# Interface mutations in a minibinder against 2-dehydropantoate 2-reductase

This site on 2-dehydropantoate 2-reductase mixes nonpolar side chains with charged ones. A binder must cover the former without stripping water from the latter and leaving them unpaired.

Target sequence: MRILILGAGGTGGYFGGRLAQAGVDVTFLVRDARAAQLQAQGLRIRSPLGDADLPVATVTAQDLQALVAQRPFDLVILSCKAYDLDSAIEAIAPAVGEHTTVLPILNGLRHYAALDERFGAARVLGGLCFISAAKGEHGEILHLGKPAAMTFGERDGNAASARVQAFAAACAQAGIDHVASTQIAQEQWIKYSFLTALAAATCLMRAPVGAIVATDDGRALINGLYNECLWAADAAGQPIPEPARAKALQTLLQVDSPLKASMLRDLEAGQDVEAAQIVGDMLKRVRETGRNAPLLMAANVHLQAYQVLRHS

Starting 65-residue binder: MEAFFKAFDKFLEEQGGDFDPDLDFKDFDEFLEYYSNDGFNPDDYTEEELQEMRTLFYIYLLAFF

Here is the predicted structure of the unmutated complex.
């Protein structure tokens, strides 16, 4: 299995690095500066699951088509931020041939429409990852805890998928915690609904869960946000199972909880946020049911106003 | 599913709200081994139930990173 990984940041660098360390045929698609850095230093992983220093294969967008002409890729892994999706799709397009699979491991669901339009739905797997990782100041991959897991599968739930089984075998060879799922869409909705409610609540209020819950109506706000997300999940044919719903609300309503969405941390840092990908797309999905989503709307307006001011 | 949440909530309480990245376990399978004697037996569950538990485990574990 020959794998192209878009970027060598925290997520892509970690998983791509573990695959490469295990002898899987991995190439990183990176910009010139990162290519030079990786050629000079190798890929360096610092992780509680074990450190690694290894040479890795790289390609730039300029050289990608020539490399593909020599030998096609079986799989392209896409791990960019949602606001970089359009440029990422353009960068990988020369590598997506007749038999090439695309595996996105972004948060949310909005990217599937763009990937399906450009590459055809038949080429696109469902994917999730669970990792906290970043690129350090010297280009090293910093794995910020032990969780490092992937879940992937056919979006229609087909259990007899050769391409899913082939990637699962590559993950097993690399010692990567993985599941070849027949329910990838449901698992995505479980994650997406929780993350959206958390991001919307904590970003709108600029506060952790515990501070929101301590107000007169904060519990009603959070419960309402999660219920709006549940309407979208129901309409998608992916109702959140009762145990998962109960656990989500228990967590989102936890007294004195320090819990903040990662989107709030980005917002507090003055950085770009994946607002359209997470909150905006959930709001759109609720509206397509004919329902009003006033709480998601308020959160989305707040995030959009932030982005306007940030660019002014 | 209740027995899993009971084991997981007990684990989170023992962390005291400060999540230590040097966990005694590396993944969901090792977590199950650590807590299997607390009335939770993974053999009592289908593969699909275990996959849902794994997804929930990682969602909530990473919420505190």
């Amino acid at each position: 299995m020959r794998i192209l990984i878009l970027g060598a940041g925290g997520t892509g660098g970690y998983f791509g690095g573990r695959l490469a360390q295990a002898g899987v045929d991995v190439t990183f698609l990176v910009r010139d500066a990162r290519a030079a850095q990786l050629q000079a230093q190798g890929l360096r992983i610092r992780s509680p699951l074990g450190d690694a220093d290894l040479p890795v294969a790289t390609v730039t967008a300029q050289d990608l088509q020539a490399l593909v002409a020599q030998r096609p890729f079986d799989l392209v892994i896409l791990s960019c931020k949602a606001y970089d999706l359009d440029s990422a799709i353009e960068a990988i397009a020369p590598a997506v041939g007749e038999h090439t699979t695309v595996l996105p491991i972004l948060n949310g669901l909005r990217h599937y429409a763009a990937l399906d339009e450009r590459f055809g739905a038949a080429r696109v797997l469902g994917g999730l990852c669970f990792i906290s990782a970043a690129k350090g100041e010297h280009g090293e991959i910093l794995h910020l805890g032990k969780p490092a897991a992937m879940t992937f599968g056919e979006r229609d739930g087909n259990a007899a998928s050769a391409r899913v089984q082939a990637f699962a075998a590559a993950c097993a060879q690399a010692g990567i915690d993985h599941v070849a799922s027949t329910q990838i869409a449901q698992e995505q909705w479980i994650k997406y609904s929780f993350l959206t409610a958390l991001a919307a609540a904590t970003c709108l209020m600029r506060a952790p869960v515990g501070a929101i819950v301590a107000t007169d109506d904060g519990r009603a706000l959070i419960n309402g946000l999660y219920n709006e997300c549940l309407w979208a999940a129901d309409a998608a044919g992916q109702p959140i199972p009762e145990p998962a719903r109960a656990k989500a609300l228990q967590t989102l309503l936890q007294v004195d909880s320090p819990l903040k969405a990662s989107m709030l941390r980005d917002l507090e840092a003055g950085q770009d946020v994946e607002a359209a990908q997470i909150v905006g797309d959930m709001l759109k999905r609720v509206r397509e049911t004919g329902r009003n989503a006033p709480l998601l709307m308020a959160a989305n307006v707040h995030l959009q106003a932030y982005q306007v001011l940030r660019h002014s | 599913m209740e027995a899993f949440f009971k084991a997981f909530d007990k684990f989170l309480e023992e962390q005291g709200g400060d999540f230590d990245p040097d966990l005694d376990f590396k993944d969901f399978d090792e977590f199950l081994e650590y807590y299997s004697n607390d009335g939770f037996n993974p053999d009592d569950y289908t593969e699909e139930e275990l996959q849902e538990m794994r997804t929930l485990f990682y969602i909530y574990l990473l919420a505190f990173f």

All structures, and all gains, losses and neutral effects, are computed rather than measured. Each step mutates the best binder so far, called the reference, and only improvements are carried forward.

## Step 1: Met1Glu, Asp24Ser, Glu48Gln

Binder Met1 rests on target Pro243, loop residue Asp24 has no stable partner, and Glu48 in helix 3 grazes target Gln183. For this variant, the predicted interface is far weaker.

Ser24 and Gln48 hydrogen-bond to target Lys146 and Gln186, respectively. Placing charged Glu1 against the nonpolar proline may outweigh these gains, although no mutation is isolated.

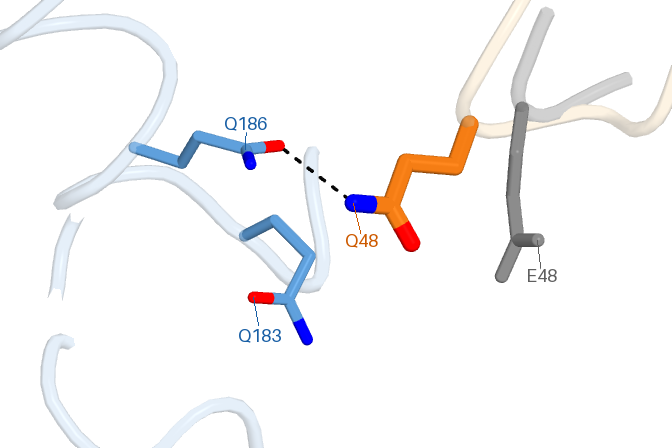
Glu48Gln, with the old side chain gray, the new one orange, and target Gln183 and Gln186 blue. Each close-up shows one of several predicted models, with close polar atoms joined by dashes; the text follows the consensus of the predictions, so the two can differ.

## Step 2: Phe5Trp

Phe5, in helix 1, lies against target Pro243 and Lys247. The mutant is predicted to bind more loosely than the reference.

Trp5 keeps only the lysine contact, suggesting that its larger ring fits poorly beside the proline.

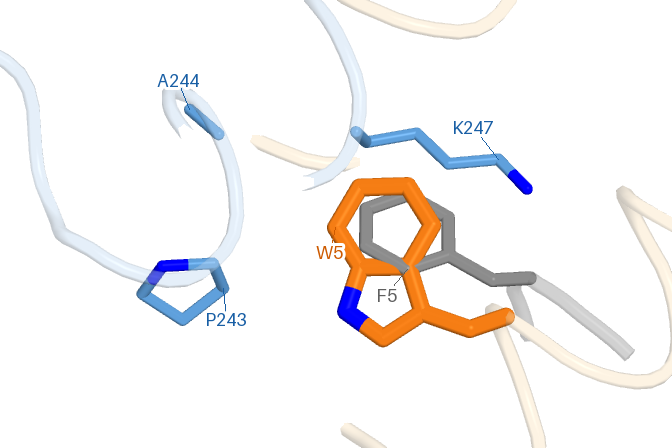
Phe5Trp with target Pro243, Ala244 and Lys247.

## Step 3: Met1Gln, Phe5Leu, Tyr60Met, Leu61Gly

Met1 and Phe5 share target Pro243. In helix 3, Tyr60 contacts target Phe194, Lys247, Ala248 and Thr251, while Leu61 meets Pro147. The computed verdict is a severely impaired binder.

Leu5 loses Pro243, Met60 loses Lys247 and Ala248, and Gly61 has no lasting contact. Reduced packing and a helix loosened by glycine could both contribute.

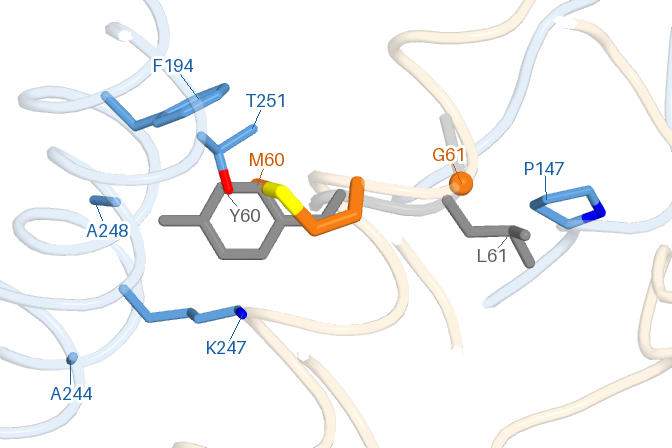
Tyr60Met and Leu61Gly with target Pro147, Phe194, Lys247 and Ala248.

## Step 4: Arg54Leu

Arg54, in helix 3, forms a salt bridge with target Asp177, hydrogen-bonds to Thr151 and the Met150 backbone, and leans on Val179. Predicted binding is sharply down against the reference.

The mutant cannot be placed reliably on the target. Leucine can form none of those polar links, which suggests that arginine anchors the helix.

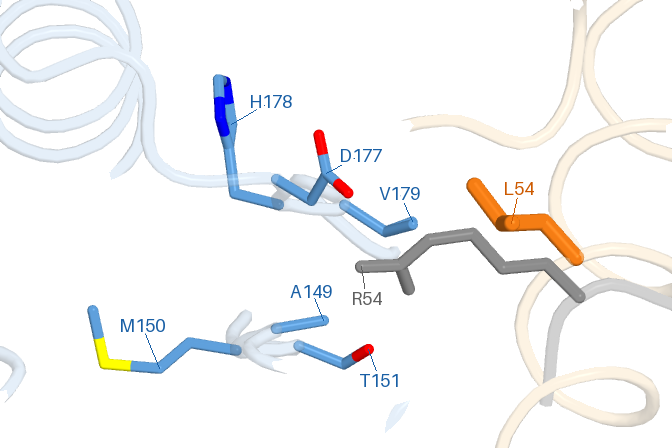
Arg54Leu with target Met150, Thr151, Asp177 and Val179.

## Step 5: Glu52Leu, Ile59Leu, Leu62Met

Along helix 3, Glu52 touches target Pro241; Ile59 meets Ile190, Lys191 and Phe194; and Leu62 covers Phe130, Ile131 and Pro147. With these mutations, the design is expected to bind much as before.

Leu52 makes little contact, Leu59 trades target Ile190 for Phe130 and Leu195, and Met62 adds Ser132. This surface appears to tolerate similarly sized nonpolar groups.

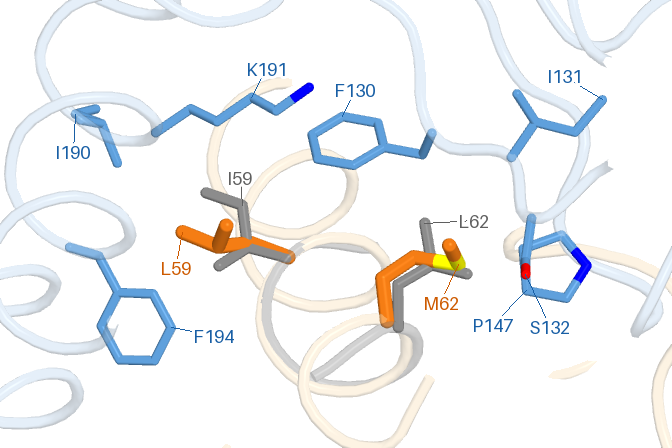
Ile59Leu and Leu62Met with target Phe130, Ile131, Lys191 and Phe194.

## Step 6: Phe25Met, Gln51Arg, Tyr58Trp, Phe64Met

Loop residue Phe25 skims target Lys146. In helix 3, Gln51 touches target Val179, Phe64 grazes Leu259, and Tyr58 sits among Phe130, Pro147 and Ala149, hydrogen-bonding to Asp177. For this variant, the modelled interface is weaker.

Trp58 preserves the tyrosine's contacts, but binder Arg54 loses its hydrogen bonds to target Met150 and Thr151, a possible indirect cost.

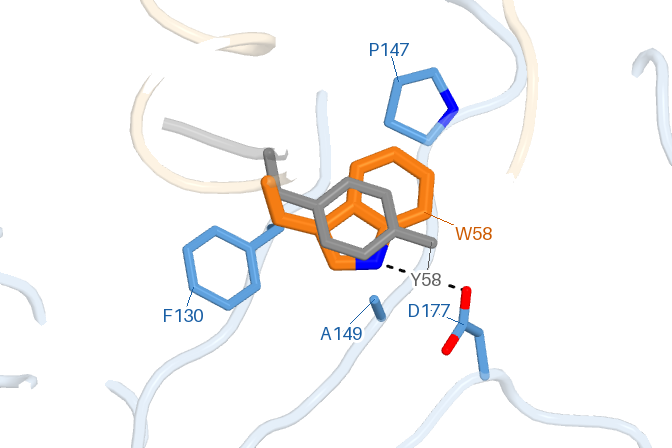
Tyr58Trp with target Phe130, Pro147, Ala149 and Asp177.

## Step 7: Phe5Tyr, Arg54Lys, Ile59Met, Leu62Phe

The original residues engage target Pro243, Asp177, Phe194 and Phe130, respectively. The combination is predicted to be far looser than the reference.

Lys54 keeps the salt bridge but bonds to the target's His178 backbone instead of Met150 and Thr151. Phe62 loses Phe130 and Pro147, while Tyr5 and Met59 gain contacts. Charge alone may not replace arginine, though the mutations cannot be separated.

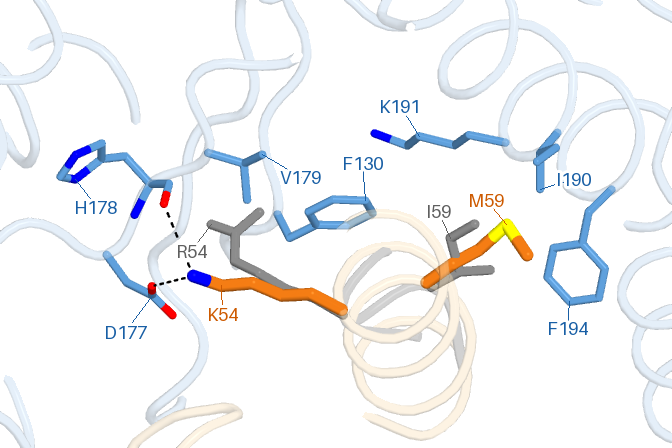
Arg54Lys and Ile59Met with target Asp177, His178, Ile190 and Phe194.

## Step 8: Phe5Asp

This mutation replaces the ring spanning target Pro243 and Lys247 with a carboxylate. The computed verdict is an impaired binder.

Asp5 forms a salt bridge with Lys247 but, like tryptophan, loses Pro243. The charge pair apparently does not repay the lost packing.

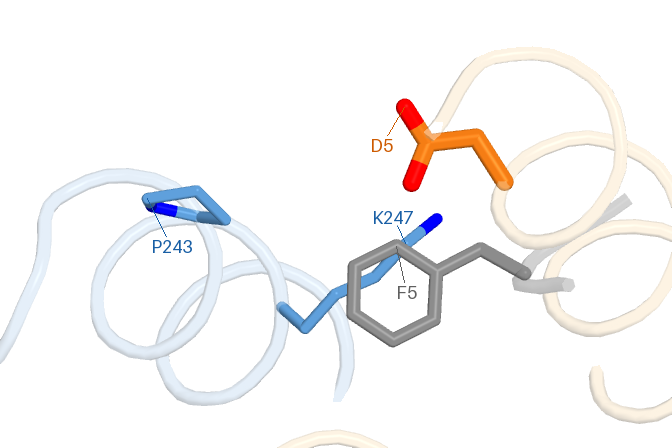
Phe5Asp with target Pro243 and Lys247.

## Step 9: Asp9Gln, Pro21Gln, Phe65Met

Asp9 in helix 1 pairs with target Lys247, loop residue Pro21 skims Gly145 and Lys146, and terminal Phe65 covers Gly145 and Pro147. Predicted binding is about level with the reference.

Gln9 hydrogen-bonds to Lys247, Gln21 reaches target Pro48, and Met65 retains Pro147. This salt bridge seems replaceable.

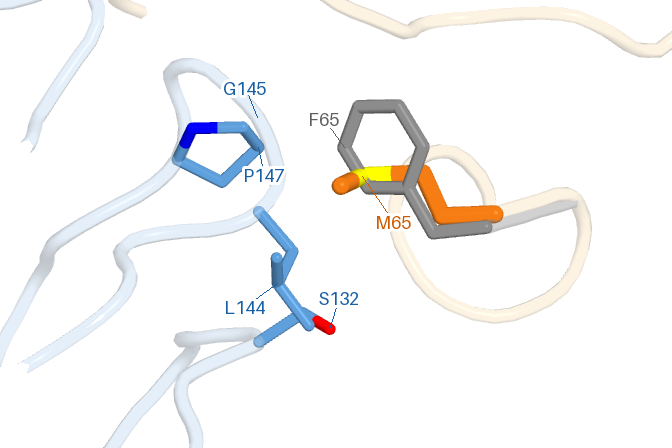
Phe65Met with target Gly145 and Pro147.

## Step 10: Tyr60Phe

Tyr60 lies against target Phe194, Lys247 and Thr251 and hydrogen-bonds to the Ala248 backbone. With Tyr60Phe, the design is expected to bind more tightly, and it becomes the reference.

Phe60 keeps Phe194, Lys247 and Ala248 without that bond. Dehydrating the hydroxyl in this largely nonpolar spot may have cost more than the bond returned.

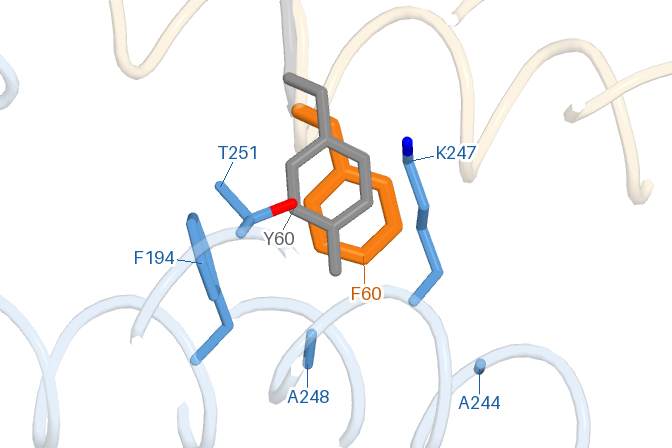
Tyr60Phe with target Phe194, Lys247, Ala248 and Thr251.

## Step 11: Gly17Ser, Leu23Lys, Glu52Phe, Leu62Ser

In the loop, Gly17 grazes target Pro258, and Leu23 contacts Lys146 and Pro147. Glu52 now lacks a stable partner, while Leu62 covers target Phe130, Ile131 and Pro147. For this variant, the predicted interface is stronger, and all four mutations are kept.

Phe52 settles against target Glu187 and Ile190. Ser17 changes little, and Lys23 and Ser62 largely disengage, so the new aromatic packing is a plausible but unproven source of the gain.

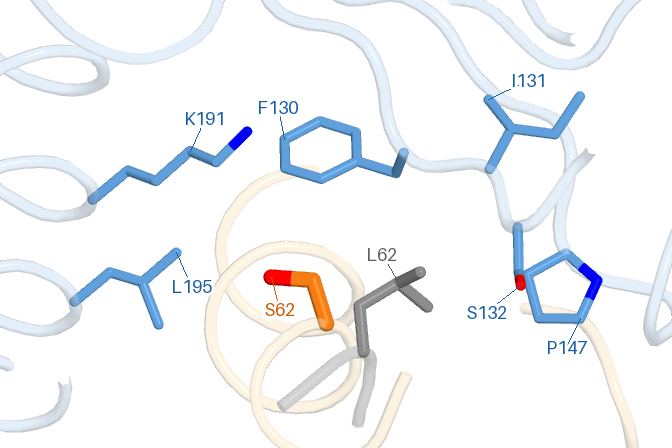
Leu62Ser with target Phe130, Ile131 and Pro147.

## Step 12: Phe8Leu, Ser17Lys, Phe52Tyr, Phe60Trp

Phe8 in helix 1 touches target Lys247, Ser17 skims Pro258, Phe52 covers Glu187 and Ile190, and Phe60 lies between Phe194 and Ala248. The variant is predicted to be indistinguishable from the reference.

Trp60 adds target Ile190 and a hydrogen bond to Thr251, but Tyr52 loses Ile190, and Leu8 and Lys17 withdraw. Gains and losses may cancel.

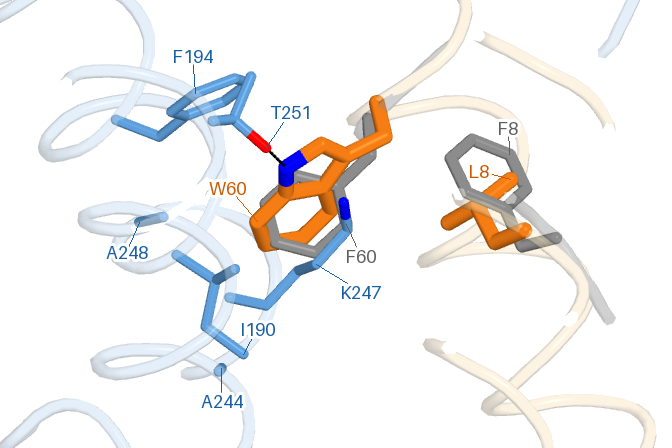
Phe60Trp and Phe8Leu with target Ile190, Phe194, Lys247 and Thr251.

## Step 13: Phe25Ala, Gln51Asn, Ser62Trp

Phe25 has no persistent contact, Gln51 rests on target Val179, and Ser62 only brushes Phe130, Lys191 and Leu195. The computed verdict is an improved binder, which becomes the reference.

Trp62 covers target Phe130, Ile131 and Pro147, Ala25 reaches Pro147, and Asn51 keeps Val179. Binder Asp22 gains hydrogen bonds to target Ser132 and Gly145. Both the refilled patch and the better-engaged loop may help.

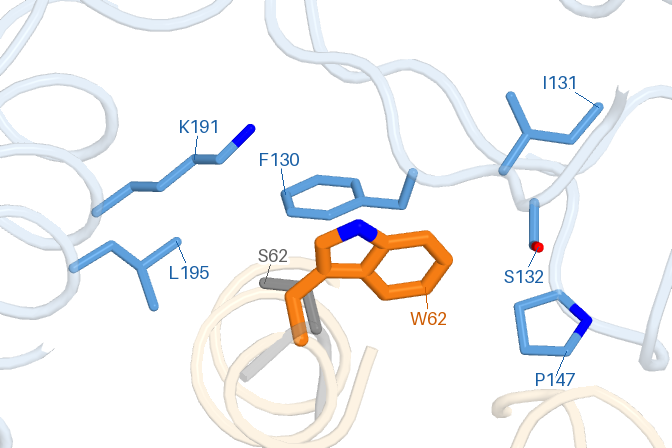
Ser62Trp with target Phe130, Ile131 and Pro147.

## Step 14: Lys26Ile

Loop residue Lys26 lightly touches target Pro147. Predicted binding is up against the reference, and the mutation is kept.

Ile26 is equally peripheral, and binder Asp22 loses its backbone bond to target Gly145. The contacts do not explain the gain.

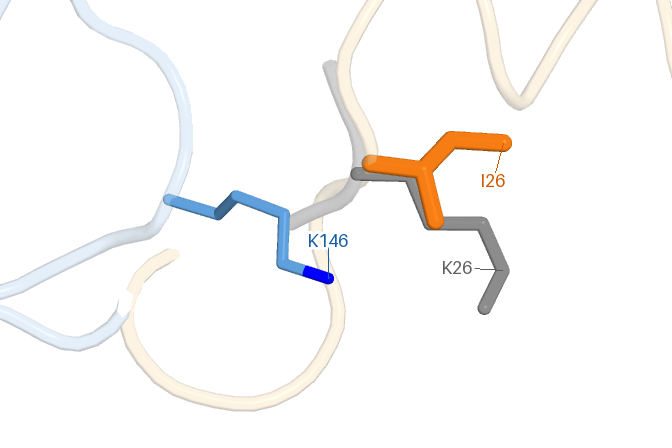
Lys26Ile with target Lys146.

## The resulting design and the target's preferences

The best design comes from step 14 and is predicted to bind far better than the start. It carries Gly17Ser, Leu23Lys, Phe25Ala, Lys26Ile, Gln51Asn, Glu52Phe, Tyr60Phe and Leu62Trp.

Final sequence: MEAFFKAFDKFLEEQGSDFDPDKDAIDFDEFLEYYSNDGFNPDDYTEEELNFMRTLFYIFLWAFF

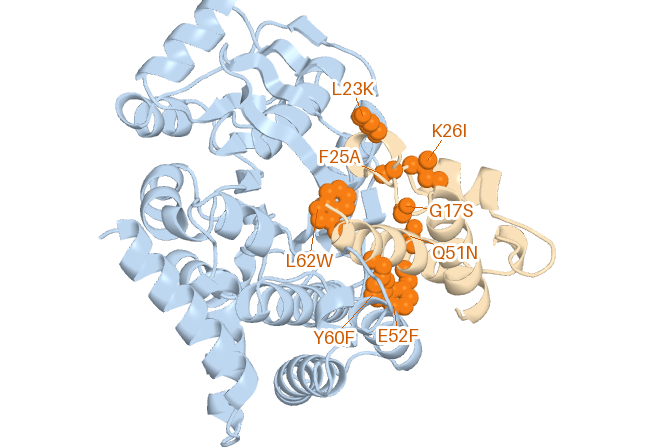
The final complex, with the target pale blue, the binder pale orange and mutated side chains as orange spheres.

The predictions favor an interface built on binder helix 3, with Arg54 and Tyr58 engaging target Asp177. Nonpolar groups surround this polar anchor: an aliphatic residue at 59, phenylalanine at 60 against target Phe194 and, on evidence from combined mutations only, Phe52 against Ile190 and Trp62 against Phe130. Elsewhere on the binder, they favor Ile26, and Phe5 beside target Pro243.

They disfavor replacing Arg54, enlarging or charging position 5 and, less certainly, thinning the packing at 60 and 61. An added hydrogen bond or salt bridge is not in itself a sign of tighter predicted binding, especially when it displaces nonpolar contact.